The target is a DUF4625 domain-containing protein from Bacteroidales.

Target sequence: MTKKGLFFTVLALTTGLLFSSCEKEDVLSKPVISGLEVGLNNSKIGYIGDDLHIEAEIVAEGLIDKIEVEIHPEGGDGKEITVIYTKHAGSRNATLHEHIDIPADAVPGEYHLHLTVTDKAGNSTTVEEHVELKVQVAEAL

Starting minibinder sequence: DEEDFEDDEYIVYAKDENGEEEKYKAKVVRPDDDTITVIFDKENTIFIIIIDPEDLDASFRINGKFYTITKLEKI

The predicted pose of the binder on its target:
């Protein structure tokens, strides 16, 4: 490393810190998630081969970067489902109102749903809910 | 590469943190003019990525490893 390299290294570290300070990571609140509703009428039920209703209100002082829904089996053999929404990126406020298709080969049983909102400062908030994936009678035909 | 996306099968190209590229067979659904839905299965996880067709910069994790979508190519 030359003397110029050392100065640029220090500047790069300072620039990195200033980048974080430009995001004002030290003063911005984490994303706030409220009113999480899972399943139609907050039933906490998803029917396999149909969709799962998800609704929440989001306030991110740091501006929304990514919204992620993760649906994990509670210990069964089911697959994990990860849903990623980017369409609200750059917004301070959003209403998430989505329907997540549940694959026809999903394993029935108990799952945990995690809704994570990450802002552009790298702060994140996660809320969770229980959800049951069930076989619907019409789908079984 | 911004083309009109159709409801069809695609190859999703994704680059990991080291710049190494992987590809996945995916289903693309176009529910409206403002979004596409990209659906693929990898390592016991079903990924459903709802993105702006004019800005494909979406990221996801597989076993803690970070990936970014770089291209969608119709089969």
């Amino acid at each position: 490393m030359t003397k110029k390299g050392l100065f640029f290294t220090v500047l790069a570290l300072t620039t990195g810190l200033l980048f974080s300070s430009c995001e004002k990571e030290d003063v911005l609140s984490k994303p706030v998630i409220s009113g999480l509703e899972v399943g139609l009428n907050n039933s906490k039920i998803g029917y396999i081969g149909d969709d799962l209703h998800i609704e929440a209100e989001i306030v991110a002082e740091g501006l929304i970067d990514k919204i992620e829904v993760e649906i994990h089996p509670e210990g069964g053999d089911g697959k994990e489902i990860t849903v990623i929404y980017t369409k609200h990126a750059g917004s301070r406020n959003a209403t998430l109102h989505e329907h997540i298709d549940i694959p026809a080969d999903a394993v029935p049983g108990e799952y945990h749903l995690h809704l994570t909102v990450t802002d552009k400062a790298g702060n994140s908030t996660t809320v969770e809910e229980h959800v049951e994936l069930k076989v619907q009678v019409a789908e079984a035909l | 590469d911004e083309e009109d996306f159709e409801d069809d099968e695609y190859i999703v190209y994704a680059k990991d943190e080291n710049g190494e590229e992987e590809k996945y067979k995916a289903k693309v659904v176009r529910p409206d003019d403002d979004t596409i839905t990209v659906i693929f299965d990898k390592e016991n996880t079903i990924f459903i990525i709802i993105i702006d067709p004019e800005d494909l910069d979406a990221s996801f994790r597989i076993n803690g490893k970070f990936y970014t979508i770089t291209k969608l190519e119709k089969i």

All structures and outcomes here come from computer prediction rather than measurement, and real binding may differ.

What happens when the binder's fourth strand takes the mutation Ile50Glu? Predicted affinity rises. Ile50 forms backbone hydrogen bonds with the target's Ile84 and Thr86 and rests against its Tyr85. Glutamate keeps all this, reaches the target's Lys87, and adds hydrogen bonds to the backbone of Thr86 and Lys87, although the binder's Ile46 loses touch with target Ile81. A polar side chain seems to suit this spot, where the target's strand gives way to a loop. The mutant becomes the parent sequence, on which the next mutations are made.

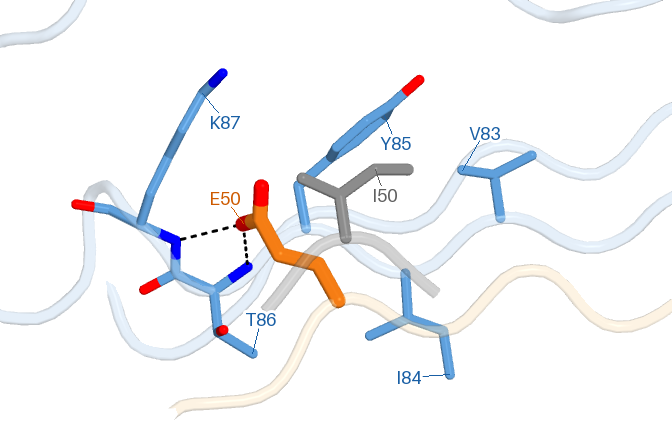
Ile50Glu beside target residues Val83 to Lys87, with the old side chain gray, the new one orange and the target's residues blue. Here and below, any dashes link polar atoms that lie close in one sampled model; the text follows the consensus of the predictions, so the two can differ.

How do Ile46Lys and Glu50Leu fare together? They underperform badly in silico, and the binder can no longer be placed on the target with confidence. In the parent sequence, Ile46 lies against the target's Lys79 and Pro103, so a lysine there could bring like charges together. Leucine, meanwhile, lacks the hydrogen-bonding side chain of Glu50. Either could be responsible, and neither is kept.

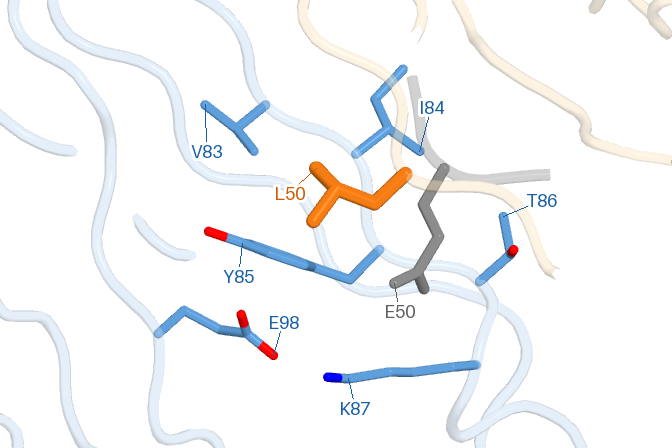
Glu50Leu with target residues Val83 to Lys87 and Glu98.

Does one extra methylene matter in Asp41Glu, on the binder's third strand? It is predicted to improve binding. Asp41 already forms a salt bridge with the target's Lys79, and glutamate keeps the bridge while also lying against the lysine, probably thanks to its longer reach. The binder's Ile46 also regains its contact with target Ile81. Glu41 is carried forward.

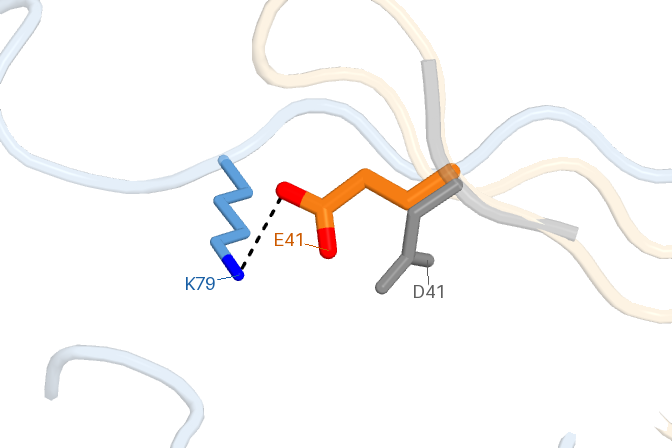
Asp41Glu with the target's Lys79.

What about Thr35Glu, Ile39Val and Asp57Ser in one mutant? This combination comes out ahead in the prediction, and all three join the parent sequence. None of the original residues has a steady target contact, and only Glu35, in a binder loop, gains one: a salt bridge with the target's Lys87. The binder's Glu50 loses its added hydrogen bonds to the backbone of target Thr86 and Lys87, and now sits near the like charge of target Glu98. The new bridge is a plausible benefit, but it is not tested alone.

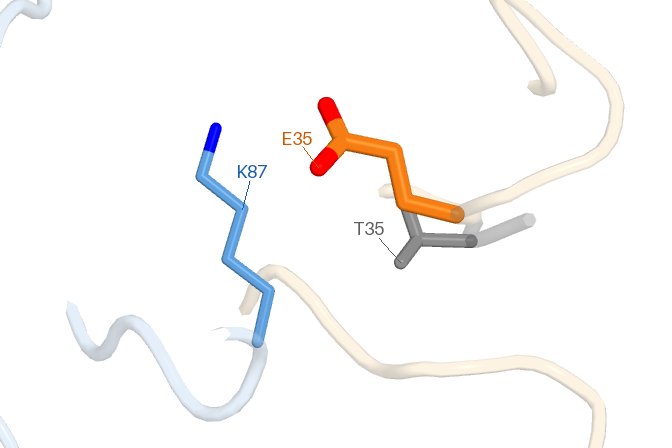
Thr35Glu with the target's Lys87.

How does the design respond to Asp52Ser with Ser59Thr? The mutant outperforms the parent sequence in silico and replaces it. Binder loop position 52 only grazes the target's Thr86, before and after. On the fifth strand, Ser59 brushes the target's Lys66 and Ile84, whereas Thr59 makes a hydrogen bond to Lys66 through its backbone. Threonine's branched side chain favors strands and may steady this one, though the credit cannot be divided between the two mutations.

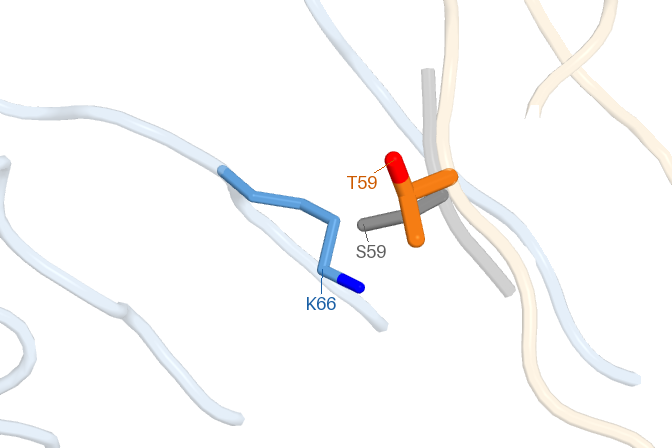
Ser59Thr with the target's Lys66.

What follows from combining Glu41Leu, Ile48Val and Glu50Arg? Predicted affinity falls sharply, and no reliable binding arrangement emerges. Leucine cannot form Glu41's salt bridge with the target's Lys79. Valine shortens a side chain that rests on target Val83, in the middle of the paired strands. Arginine might complement target Glu98, but it also brings positive charge toward target Lys87. The cause cannot be singled out, and the parent sequence stays.

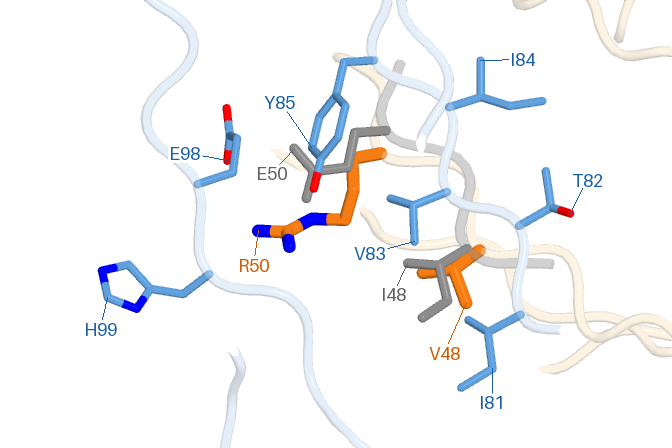
Ile48Val and Glu50Arg with target residues Ile81 to Tyr85, Glu98 and His99.

What does Arg61Pro do in the binder's fifth strand? It is predicted to impair binding severely and is dropped. Arg61 forms a salt bridge with the target's Glu70, while proline only skims the target's Lys66, Glu68 and Ile84. The binder's Phe60 settles against Ile84, but its Thr59 loses the hydrogen bond to Lys66. Proline has no charge and no backbone amide hydrogen, so it probably both removes an attraction and distorts the strand.

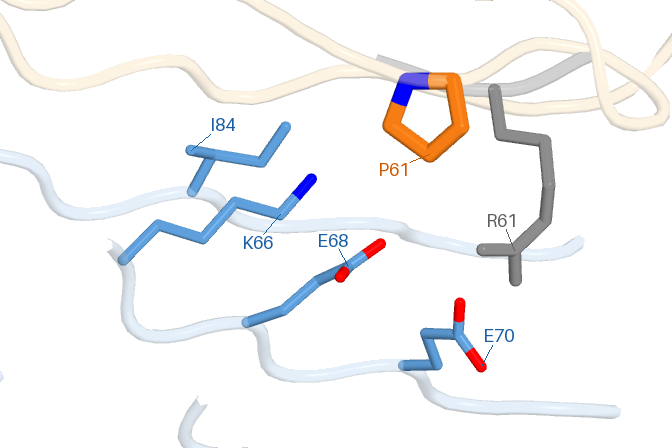
Arg61Pro with the target's Lys66, Glu68, Glu70 and Ile84.

Where do Glu41Gly, Glu50Asn and Arg61Leu leave the design? They put it far behind in the prediction and are set aside. Gly41 and Leu61 have no steady target contact, so the salt bridges to the target's Lys79 and Glu70 are both gone. Asn50 preserves the backbone bonds and the contact with target Tyr85, and removes the like charge near target Glu98. Any relief from that appears to be outweighed, perhaps by the missing bridges.

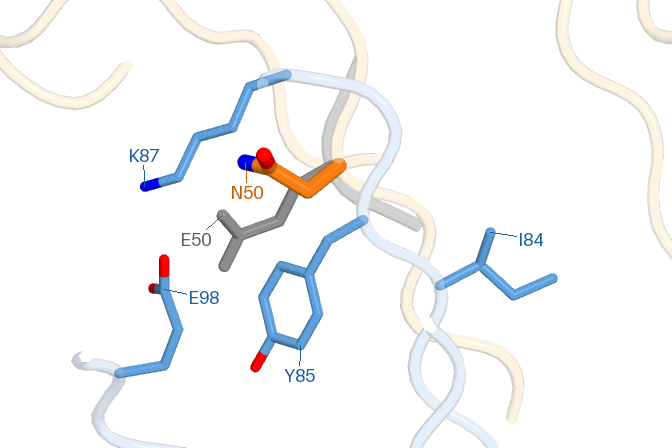
Glu50Asn with the target's Ile84, Tyr85, Lys87 and Glu98.

What comes of the hydrophobic swaps Ile51Val, Leu56Ile and Ile62Ala? Predicted affinity rises, and all three are adopted. Binder position 51, on the fourth strand, makes only a glancing contact with the target's Thr86 as either residue. Positions 56, in a loop, and 62, on the fifth strand, have no steady target contact before or after. The contacts do not explain the gain, which may arise within the binder's own fold.

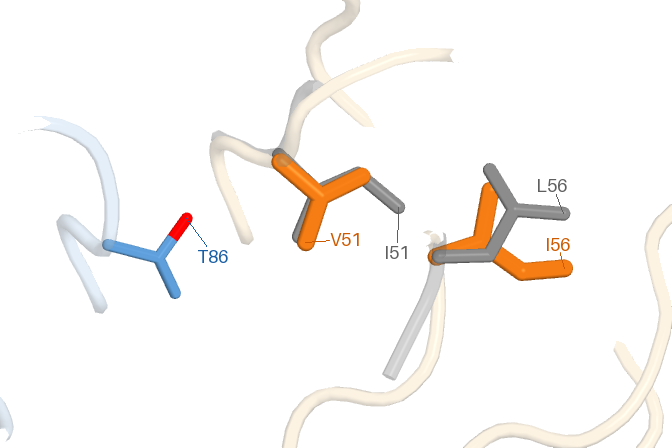
Ile51Val and Leu56Ile with the target's Thr86.

Does Lys27Thr, on the binder's second strand, make a difference? Predicted binding is essentially unchanged. Neither residue engages the target steadily, so removing this positive charge appears to matter little. The parent sequence keeps Lys27.

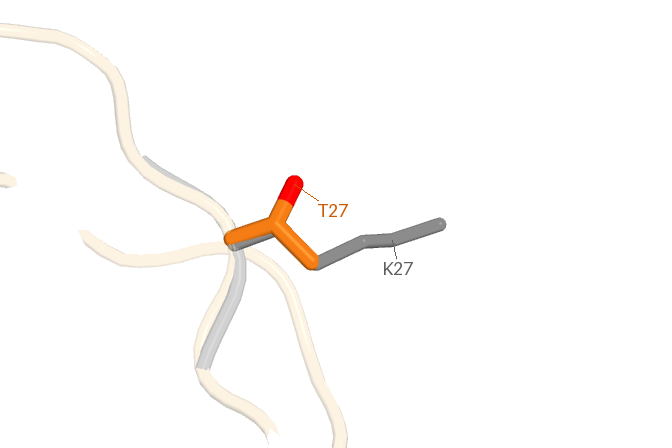
Lys27Thr, with no target residue near enough to be drawn.

What is the effect of Glu41Ala on its own? The mutant underperforms in silico and is not retained. Alanine loses both the salt bridge and the close fit with the target's Lys79, and a regained contact between binder Glu50 and target Lys87 does not make up for it. With position 41 changed alone, this supports the inference that an acidic side chain is useful there.

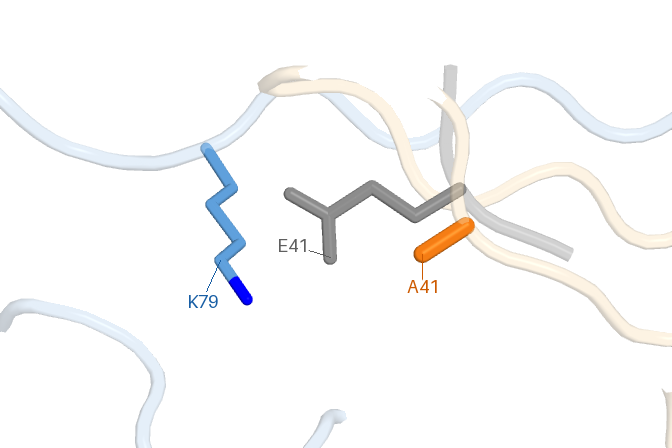
Glu41Ala with the target's Lys79.

How about Thr37Ser, on the binder's third strand? It comes out level in the prediction. Serine keeps the hydroxyl and gives up a methyl group, and neither residue has a lasting contact with the target. Thr37 stays.

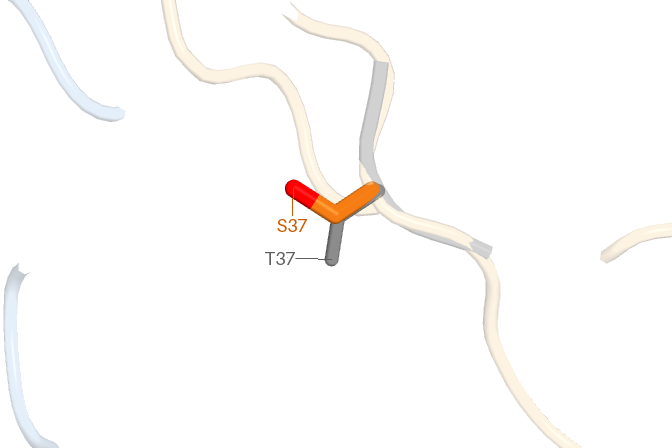
Thr37Ser, with no target residue within drawing range.

How does the binder's fourth strand take Ile46Met, Phe47Thr and Glu50Ser? Predicted affinity drops steeply, so the parent sequence stands. Met46 still touches the target's Pro103 but loses isoleucine's contacts with Lys79 and Ile81. Thr47 hardly reaches target Thr82, which the phenylalanine ring lies against. Ser50 retains the contact with target Tyr85 and sheds the like charge near Glu98. The backbone hydrogen bonds at 46 and 50 survive, suggesting that strand pairing needs well-fitting side chains too, though no single mutation can be blamed.

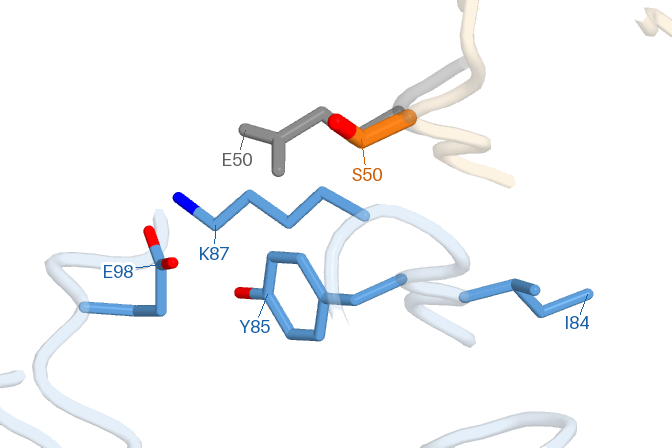
Glu50Ser with the target's Ile84, Tyr85, Lys87 and Glu98.

What if the binder's sixth strand carries Phe66Thr? Predicted affinity holds about steady. Neither the aromatic ring nor the smaller polar side chain has a steady target contact. The binder's Thr59 gains a hydrogen bond to the target's Lys66, without an evident benefit, and the mutation is not carried forward.

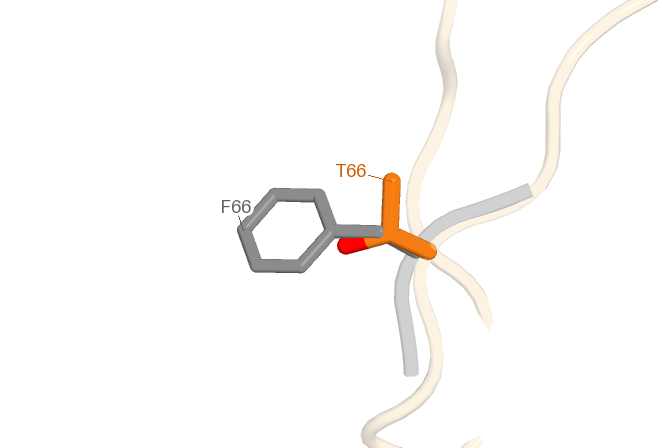
Phe66Thr, with no target residue close enough to appear.

And what of Phe60Val, on the binder's fifth strand? It falls far behind in the prediction and is discarded. Phe60 only brushes the target's Ile84, and valine actually sits against it more fully, so the contacts do not account for the loss. The large ring may instead support the binder's fold or hold this strand in position.

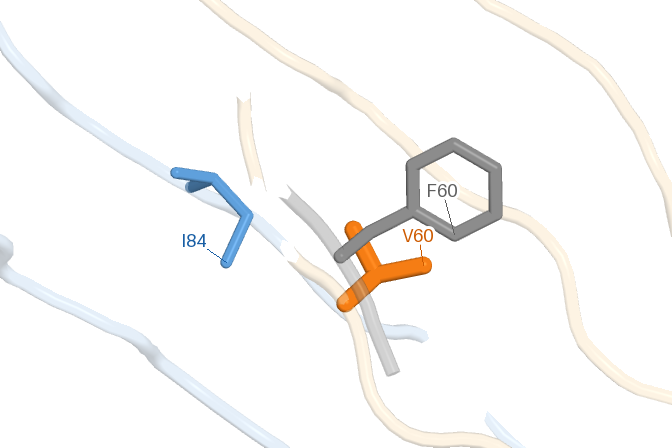
Phe60Val with the target's Ile84.

Do Glu3Tyr, Lys27Thr and Thr37Ser have an effect together? The mutant performs about as well as the parent sequence in silico and does not replace it. Position 3, in a loop near the binder's amino terminus, has no steady target contact as either residue. The same holds at 27 and 37, where each mutation is also neutral alone.

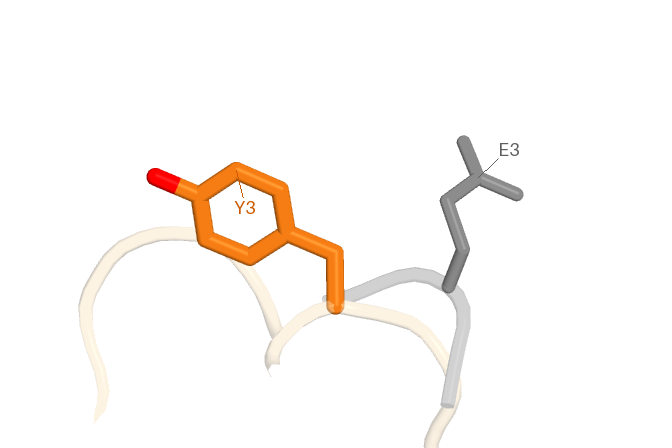
Glu3Tyr, with no target residue nearby to draw.

The best design overall comes out far ahead of the start in the prediction, with a confidently modelled interface. It carries Thr35Glu, Ile39Val, Asp41Glu, Ile50Glu, Ile51Val, Asp52Ser, Leu56Ile, Asp57Ser, Ser59Thr and Ile62Ala.

Final sequence: DEEDFEDDEYIVYAKDENGEEEKYKAKVVRPDDDEITVVFEKENTIFIIEVSPEDISATFRANGKFYTITKLEKI

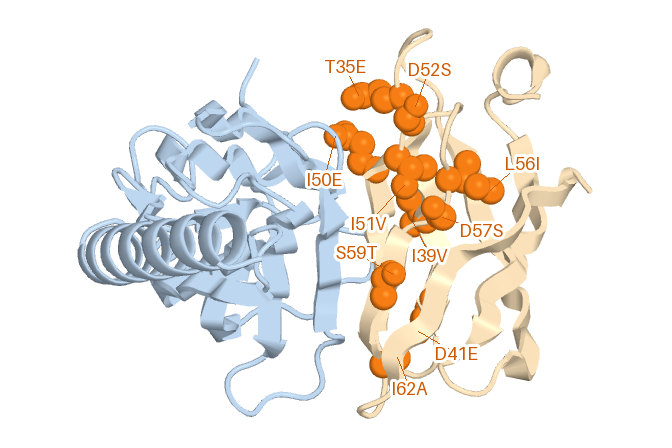
The whole final complex, with the target pale blue, the binder pale orange and side chains that differ from the start as orange spheres.

The predictions favor a binder that pairs a strand with the target's Glu80 to Thr86, through backbone hydrogen bonds from binder positions 44, 46, 48 and 50. Along it they favor mainly hydrophobic side chains: Ile46 against target Lys79, Ile81 and Pro103, Phe47 against Thr82, Ile48 against Val83, and Ile49 against Ile84. That preference rests on contacts and combined mutants, since none of these positions is changed alone.

At the ends of the strand, the predictions favor glutamate at binder position 41, facing the target's Lys79, and glutamate over isoleucine at 50, beside the target's Tyr85. On the neighboring binder strand they favor keeping Thr59, which bonds to target Lys66, along with Phe60 and Arg61. The salt bridges seen earlier from Glu35 and Arg61 are not steady contacts in the final model, so their role is less certain.

The changes to avoid, by these predictions, are removing the acid at binder position 41, shrinking Phe60 to valine, putting proline at 61, and replacing several contact residues of the pairing strand at once. Binder positions 3, 27, 37 and 66 appear tolerant of the substitutions tried.